Designing a minibinder against a phospholipase D-like domain

A phenylalanine, the only aromatic residue of the site, sits among leucines on a helix of the target, a phospholipase D-like domain-containing protein from Actinomycetota. A second helix lies alongside, with polar loops nearby. Every structure and binding outcome here is a computed prediction, and none comes from an assay.

The target sequence is: MKSRSLRTSALSSHEELADALQGLFVAELLDPSSPIWIVTPWISDVVVIDNRSGLFTGLLPDLPRHPIRLIEVLASLLQRGGAVVIACRPDDHNRSFVDQLQNRASADGESHHRLSCRYASELHEKGILSGNVLVSGSMNLTYNGIRRLEESIVITNDADSVARTRHAYEDRWGVA

The starting 79-residue minibinder is: GPRVRIYTFDDPDRAHDFLDRVAEHARNPRLREGAARSAAELERGMTLFGFATDDVLLLPFETSKGEIRIVITLGPNAD

Backbone model:
């Protein structure tokens, strides 16, 4: 499979990125990888699945009919037996995100054991690895990175790229 | 409620043929558009994207077993 590059300097390009991220997270919920890797200097509780129409509820009955934010998506993934690794900078913004997610996961009992959060003050890498799909490039996982800023993003399922990135993530951020 | 169909293929050529048939024959014009885009992406070997409107979801993805799964959801008022 080949890579797709996106430049988000136009409205339709931001819509394509948002649609790709929605598809990535829905696919992860349907078939959890162990784990999904989220490596980003900045992370926010942004909407990633727009379920206002209810179309996703037929597929994932637990999803409510409103825009669904990243913390709820990741908490649902953990409840479904998936695993999540987050690597980000230790700023108060990111700590607040991580604390909220950890609180949600702890309330569900066993699911918090599959959540791993790592802080690195020098983090410059940006990537989401979900199953065989890697999203990489200049985008932070924030409203501005998805919706506003001009970004250069690569989405790929190239086996060598995915394997090398998974190995690098496991070496730097993994728990085994 | 929404009508859901899930199709699973272990052969990308069969998944492509299925998407071509949906693009040719589906009554819903948004589903035809999404299927045509997904067929073209699959033919080029690119990562498949989801396609969602107010009343249609088409979501192809690769499972952990290497299968191609295609989810089609139609809203209650869609063809």
């Amino acid at each position: 499979m080949k890579s797709r590059s996106l430049r988000t300097s136009a409205l339709s390009s931001h819509e394509e990125l948002a649609d790709a991220l929605q598809g990535l997270f829905v696919a992860e919920l349907l078939d959890p990888s162990s784990p999904i890797w989220i490596v980003t200097p900045w992370i926010s509780d942004v909407v990633v699945i727009d379920n206002r129409s209810g179309l996703f509820t037929g597929l994932l009955p637990d999803l409510p009919r409103h825009p669904i934010r990243l913390i709820e998506v990741l908490a649902s993934l953990l409840q479904r037996g998936g695993a999540v690794v987050i690597a980000c900078r230790p700023d108060d913004h990111n700590r607040s995100f991580v604390d909220q997610l950890q609180n949600r996961a702890s309330a569900d009992g066993e699911s918090h054991h599959r959540l791993s959060c790592r802080y690195a003050s020098e983090l410059h890498e940006k990537g989401i690895l979900s199953g065989n799909v890697l999203v990489s490039g200049s985008m932070n996982l924030t409203y501005n990175g998805i919706r506003r800023l001009e970004e250069s993003i690569v989405i790929t399922n190239d086996a060598d790229s995915v394997a090398r990135t998974r190995h690098a993530y496991e070496d730097r951020w993994g728990v085994a | 409620g929404p009508r859901v169909r899930i199709y699973t293929f272990d052969d990308p050529d069969r998944a492509h043929d299925f998407l071509d048939r949906v693009a040719e024959h589906a009554r819903n014009p948004r589903l035809r558009e999404g299927a045509a885009r997904s067929a073209a992406e699959l033919e080029r070997g690119m990562t498949l994207f989801g396609f969602a409107t107010d009343d249609v979801l088409l979501l192809p993805f690769e499972t952990s077993k290497g299968e191609i799964r295609i989810v089609i959801t139609l809203g209650p008022n869609a063809d």

Swaps always name binder residues. Each candidate is compared with the parent sequence, the best design up to that point, which carries on unless a candidate replaces it.

1. Which is predicted to bind more tightly, the E62Q candidate or the parent sequence? Neither; they look equivalent. In the second strand, E62 only grazes the target's N132 and N157. Glutamine hydrogen-bonds to N157 and, through backbone, to N132, while binder M46 gains contact with N157. These exposed bonds may merely replace bonds to water.

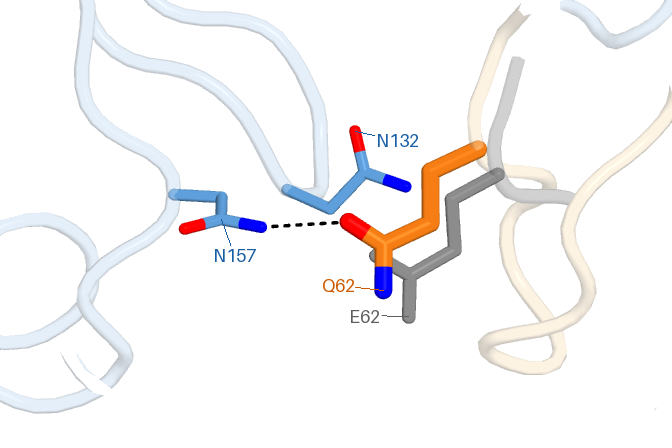
E62Q near target N132 and N157, with the old side chain gray, the new one orange and target residues blue. Dashes in these pictures mark polar contacts in a single prediction; the description keeps to bonds found in a majority of the models.

2. How is predicted binding affected by G45W/L59M? Negatively, and no reliable pose emerges. Loop residue G45 skims target K2 and N157, while the binder's L59, in the second strand, rests on target G23 and V26. Tryptophan could crowd the loop, or flexible methionine could fit the helix less well.

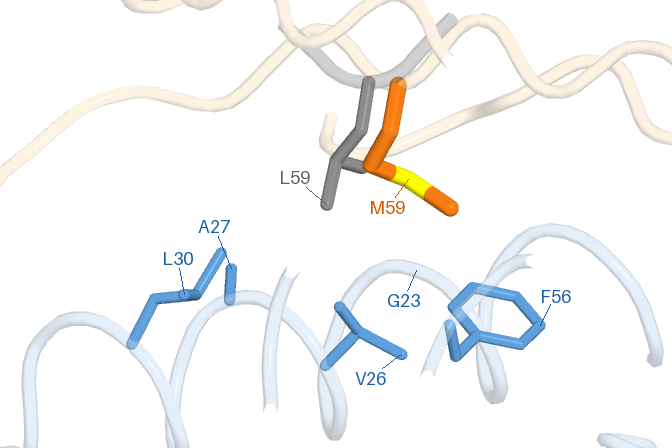
L59M with target G23, V26, A27, L30 and F56.

3. Would V71L be expected to bind more weakly or more strongly? Much more weakly, with no dependable pose. V71, in the third strand, packs against the target's L59. Leucine is longer and less suited to strands, so it may upset a close fit.

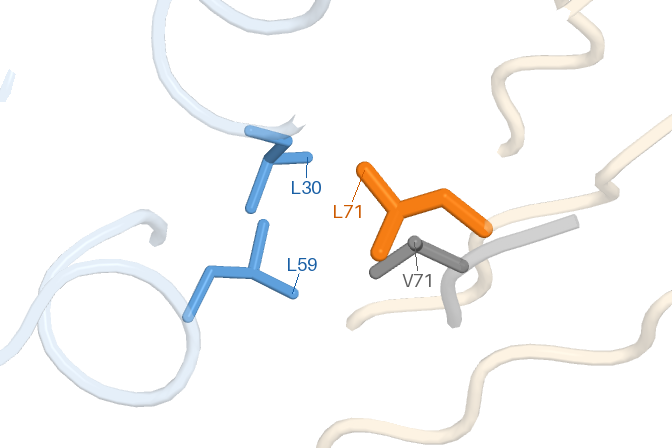
V71L with target L30 and L59.

4. Does T73V make this a weaker binder in the prediction? No, a stronger one, and it becomes the parent sequence. Both residues touch target L55 from the third strand. Valine keeps threonine's shape but trades a hydroxyl for a methyl, probably a better neighbour for leucine.

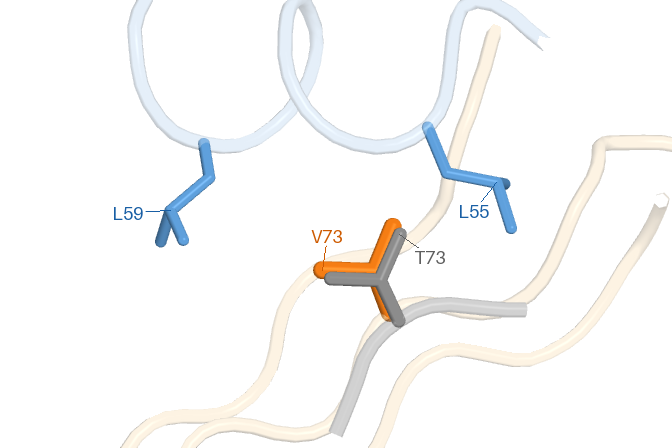
T73V with target L55 and L59.

5. How does R44S/L57I affect the computed favourability of binding? It goes up, and both swaps carry forward. In the second helix, R44 brushes target M1 and K2, and serine brushes only K2. Strand position 57 still packs on target L55 and F56, and binder A52 now meets F56 too. Shedding positive charge near a basic patch may help, as may isoleucine's preference for strands; their shares are unknown.

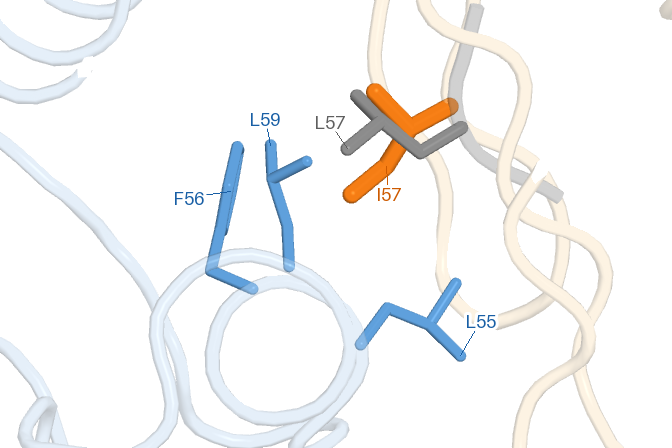
L57I with target L55, F56 and L59.

6. Between F49W/T63R and the parent sequence, which is predicted to hold more tightly? The parent, by far; the candidate finds no convincing pose. Loop residue F49 lies against target R4, A20 and I155, where tryptophan may be too bulky. Strand residue T63 hardly reaches target D31, and any attraction arginine offers that aspartate does not rescue the pair.

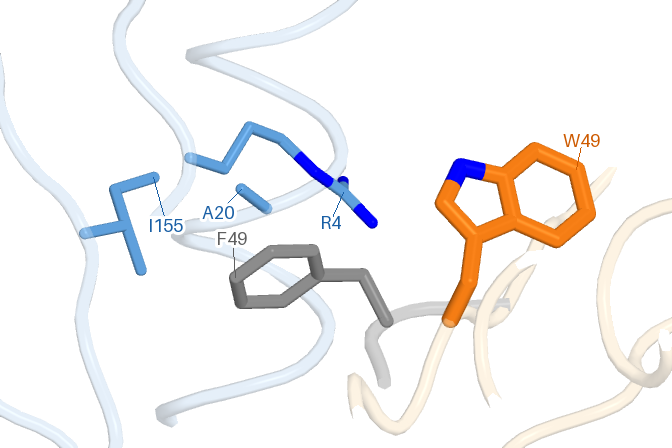
F49W laid onto the earlier design's pose, with target R4, A20 and I155.

7. What does F49E/E62Q do to predicted binding? It harms it severely, leaving no trustworthy pose. In this parent, E62 hydrogen-bonds to target N132. Since E62Q was neutral earlier, suspicion falls on F49E, which would put a charge against nonpolar target A20 and I155.

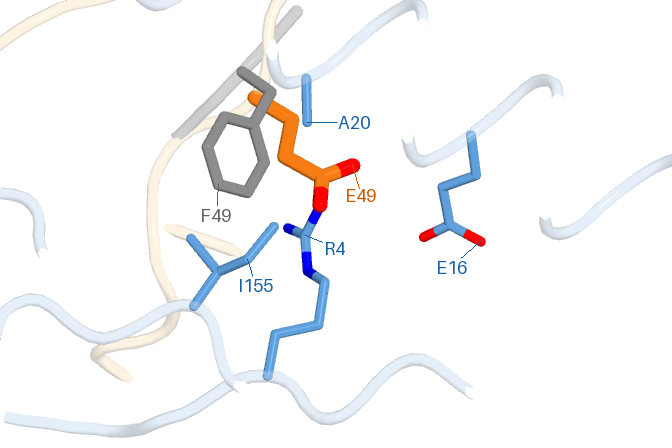
F49E laid onto the earlier design's pose, with target R4, E16, A20 and I155.

8. Should T47L/I57A bind more weakly or more strongly? Far more weakly, the prediction says. Loop residue T47 packs on target V133 and hydrogen-bonds to the backbone of N157; leucine gives up both. Alanine at 57 keeps target L55 but loses F56, and binder L59 leaves target G23. A new backbone bond from binder D54 to target S53 apparently cannot compensate.

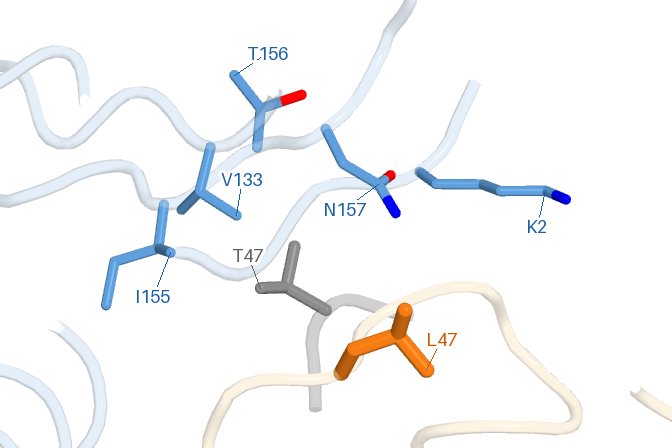
T47L with target K2, V133, I155, T156 and N157.

9. Is A52V predicted to weaken the binder? Yes. Either side chain packs on target F56 from its loop, but with valine, binder L59 loses contact with target G23. The added bulk may nudge the binder off its seat.

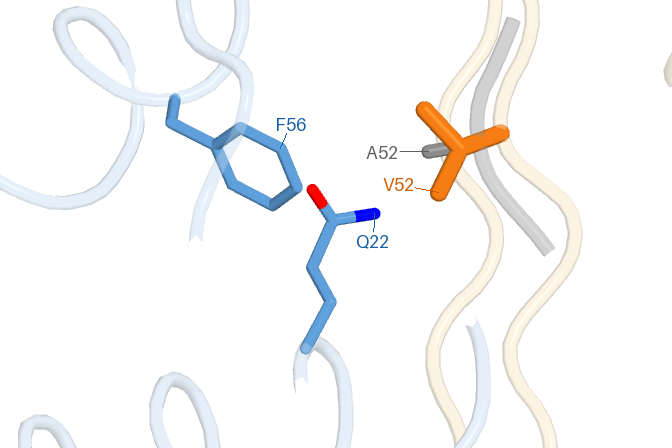
A52V with target Q22 and F56.

10. What happens to the computed favourability of binding with P2L/F49V? It drops steeply, and the pose becomes uncertain. P2, in the opening loop, lies on target L55 and G58, and leucine lacks its rigidity. Valine may be too short to span target R4, A20 and I155 as F49 does. Either swap could be responsible.

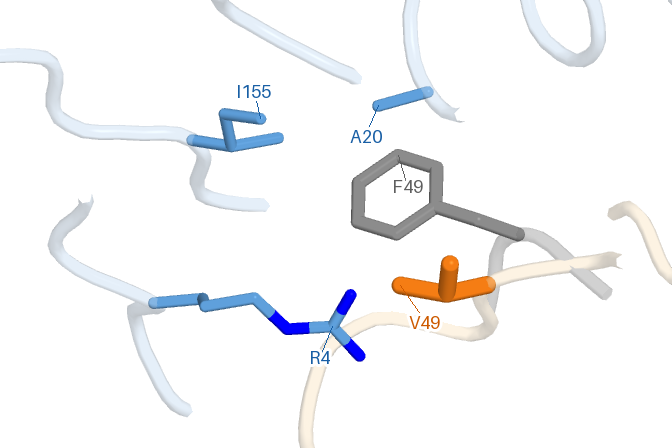
F49V laid onto the earlier design's pose, with target R4, A20 and I155.

11. Compare E41I/S64L with the parent sequence: which has the tighter predicted binding? The parent, by a wide margin. Isoleucine removes the salt bridge from helical E41 to target R4. Leucine at loop position 64 packs on target D31 and S33 and keeps the backbone bond to D31, but forfeits serine's other hydrogen bond. Binder E62 also loses its bond to target N132. Fresh packing, including binder M46 on target T156 and N157, seems a poor exchange for these polar links.

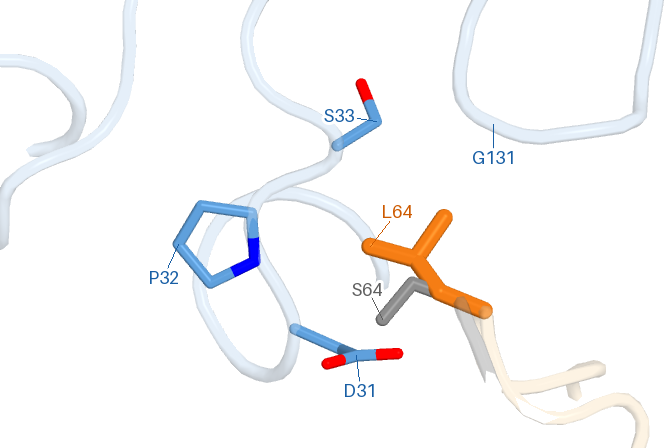
S64L with target D31, P32, S33 and G131.

12. How does predicted binding respond to F61L? Very badly, with no credible pose. From the second strand, F61 covers target A27 and L30. Leucine is also hydrophobic, so the ring's size and flat shape probably matter.

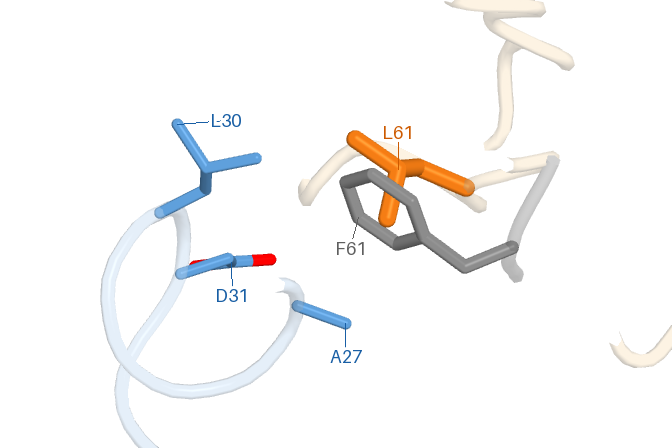
F61L with target A27, L30 and D31.

13. Would V71I give weaker or stronger modelled binding? Weaker. Isoleucine still packs on the target's L59, so the contacts alone do not explain the decline. Together with V71L, it suggests there is little room for an extra carbon.

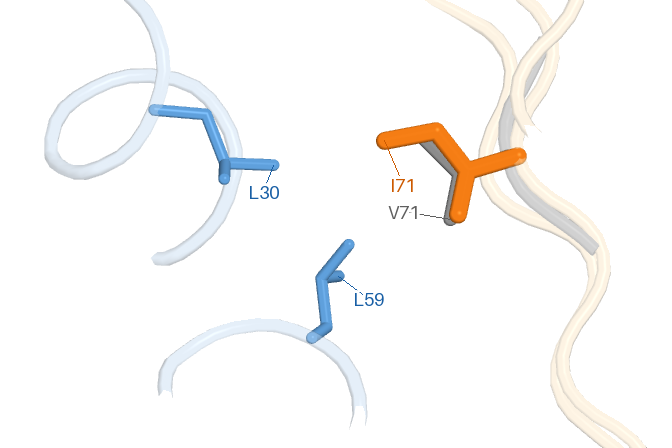
V71I with target L30 and L59.

14. Is S44R/E67Q expected to be a weaker binder? Yes, it is. Arginine, like serine, only skims target K2, and third-strand position 67 makes no lasting contact either way. Both swaps make the binder more positive, which may be unwelcome near target K2 and R4.

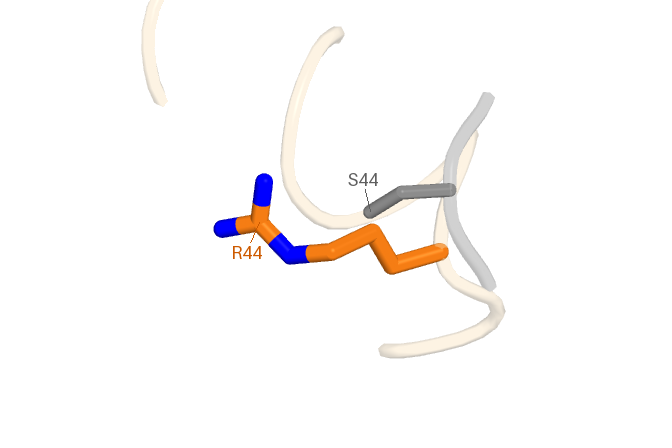
S44R, with no target residue close enough to be drawn.

15. How does G50L/E62Q change the computed favourability of binding? It rises, giving a new parent sequence. Loop residue G50 has no steady contact, whereas leucine reaches target Q22, G23 and F56, bridging both helices. Q62 bonds to target N132 through backbone. Meanwhile, binder F49 leaves target A20 and I155, and binder A52 leaves F56. Leucine's packing is the likelier cause, though E62Q was tested alone only in an earlier parent.

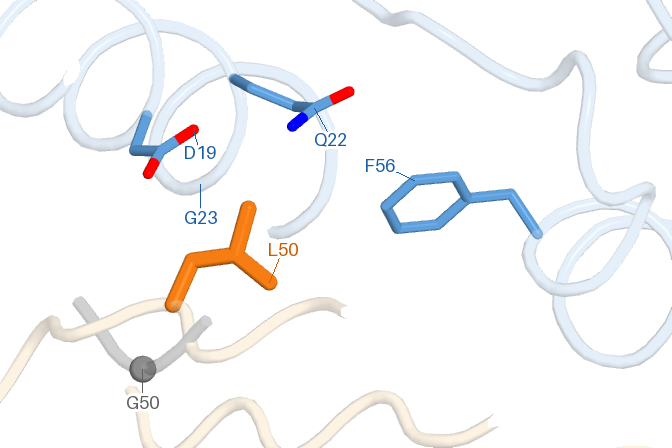
G50L with target D19, Q22, G23 and F56.

16. Which should bind more tightly, F49L/F61S or the parent sequence? The parent is far ahead in the prediction, and the candidate has no settled pose. F49 now only grazes target R4, while F61 still covers target A27 and L30. Small, polar serine would leave that patch bare, making it the likelier cause, in line with F61L.

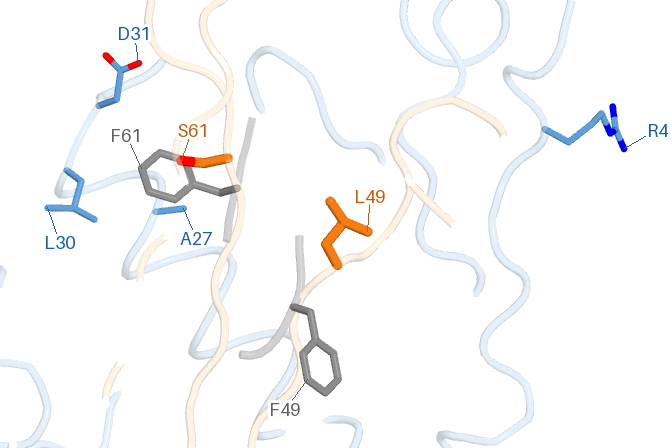
F61S and F49L with target R4, A27, L30 and D31.

17. How is predicted binding affected by R69M? Hardly at all, so the parent sequence stays. R69, in the third strand, just brushes target L30, and methionine makes no steady contact. The position appears peripheral.

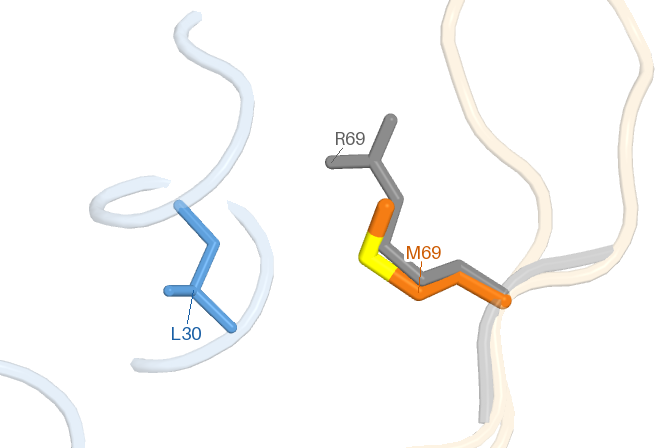
R69M with target L30.

18. Would L48W/T63H be predicted to bind more weakly or more strongly? Far more weakly. Loop residue L48 nestles against target G23, L24 and V133; tryptophan trades V133 for A20 and I155, and binder M46 gains target S3 and R4. Histidine at 63 packs on target D31 but loses the backbone bond to N132. The larger side chains may displace a well-fitted loop and strand.

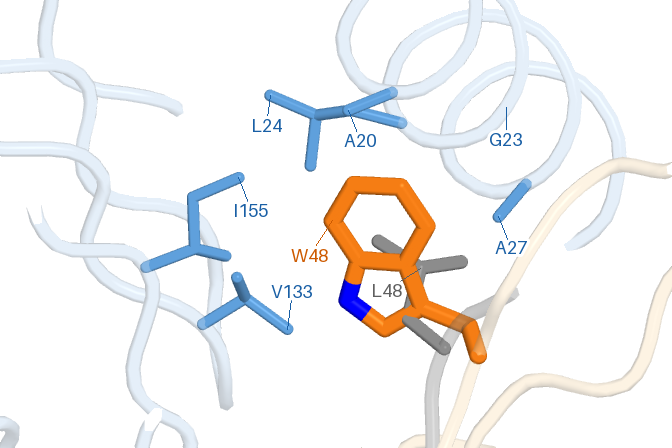
L48W with target A20, G23, L24, A27, V133 and I155.

The best design is candidate 15, carrying R44S/G50L/L57I/E62Q/T73V. It has a confidently modelled interface and is predicted to bind far better than the start.

Its sequence is: GPRVRIYTFDDPDRAHDFLDRVAEHARNPRLREGAARSAAELESGMTLFLFATDDVILLPFQTSKGEIRIVIVLGPNAD

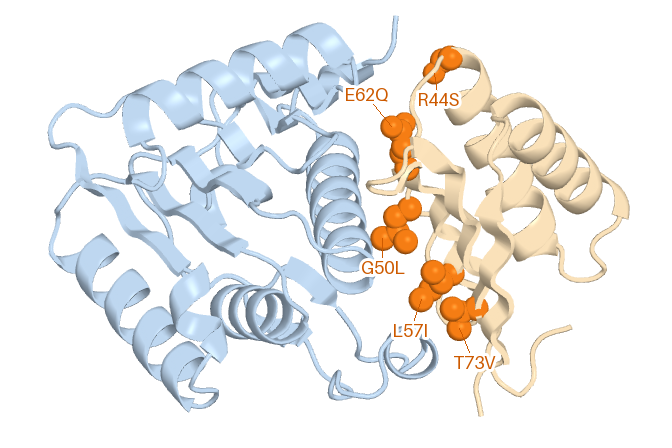
The final complex, with the target pale blue, the binder pale orange and side chains that differ from the start as orange spheres.

The predictions favor closely sized hydrophobic side chains over the target's two helices: phenylalanine at binder position 61 on A27 and L30, valine at 71 on L59, valine at 73 on L55, and isoleucine at 57 on L55 and F56. Leucines at binder positions 48, 50 and 59 cover the target helix from Q22 to V26, with L50 also reaching F56. Binder P2 and V4 pack around target G58.

At the rim, they favor keeping hydrogen bonds from binder G45 and T47 to target N157, Q62 and T63 to N132, and S64 to D31, along with glutamate at 41, near target R4 in earlier poses. They disfavor enlarging binder positions 52 or 71 and shrinking 61. With less certainty, since these swaps came in pairs, they also disfavor tryptophan in the contact loop, replacing F49, trading polar anchors for hydrophobic bulk, and adding positive charge near the target's N-terminus.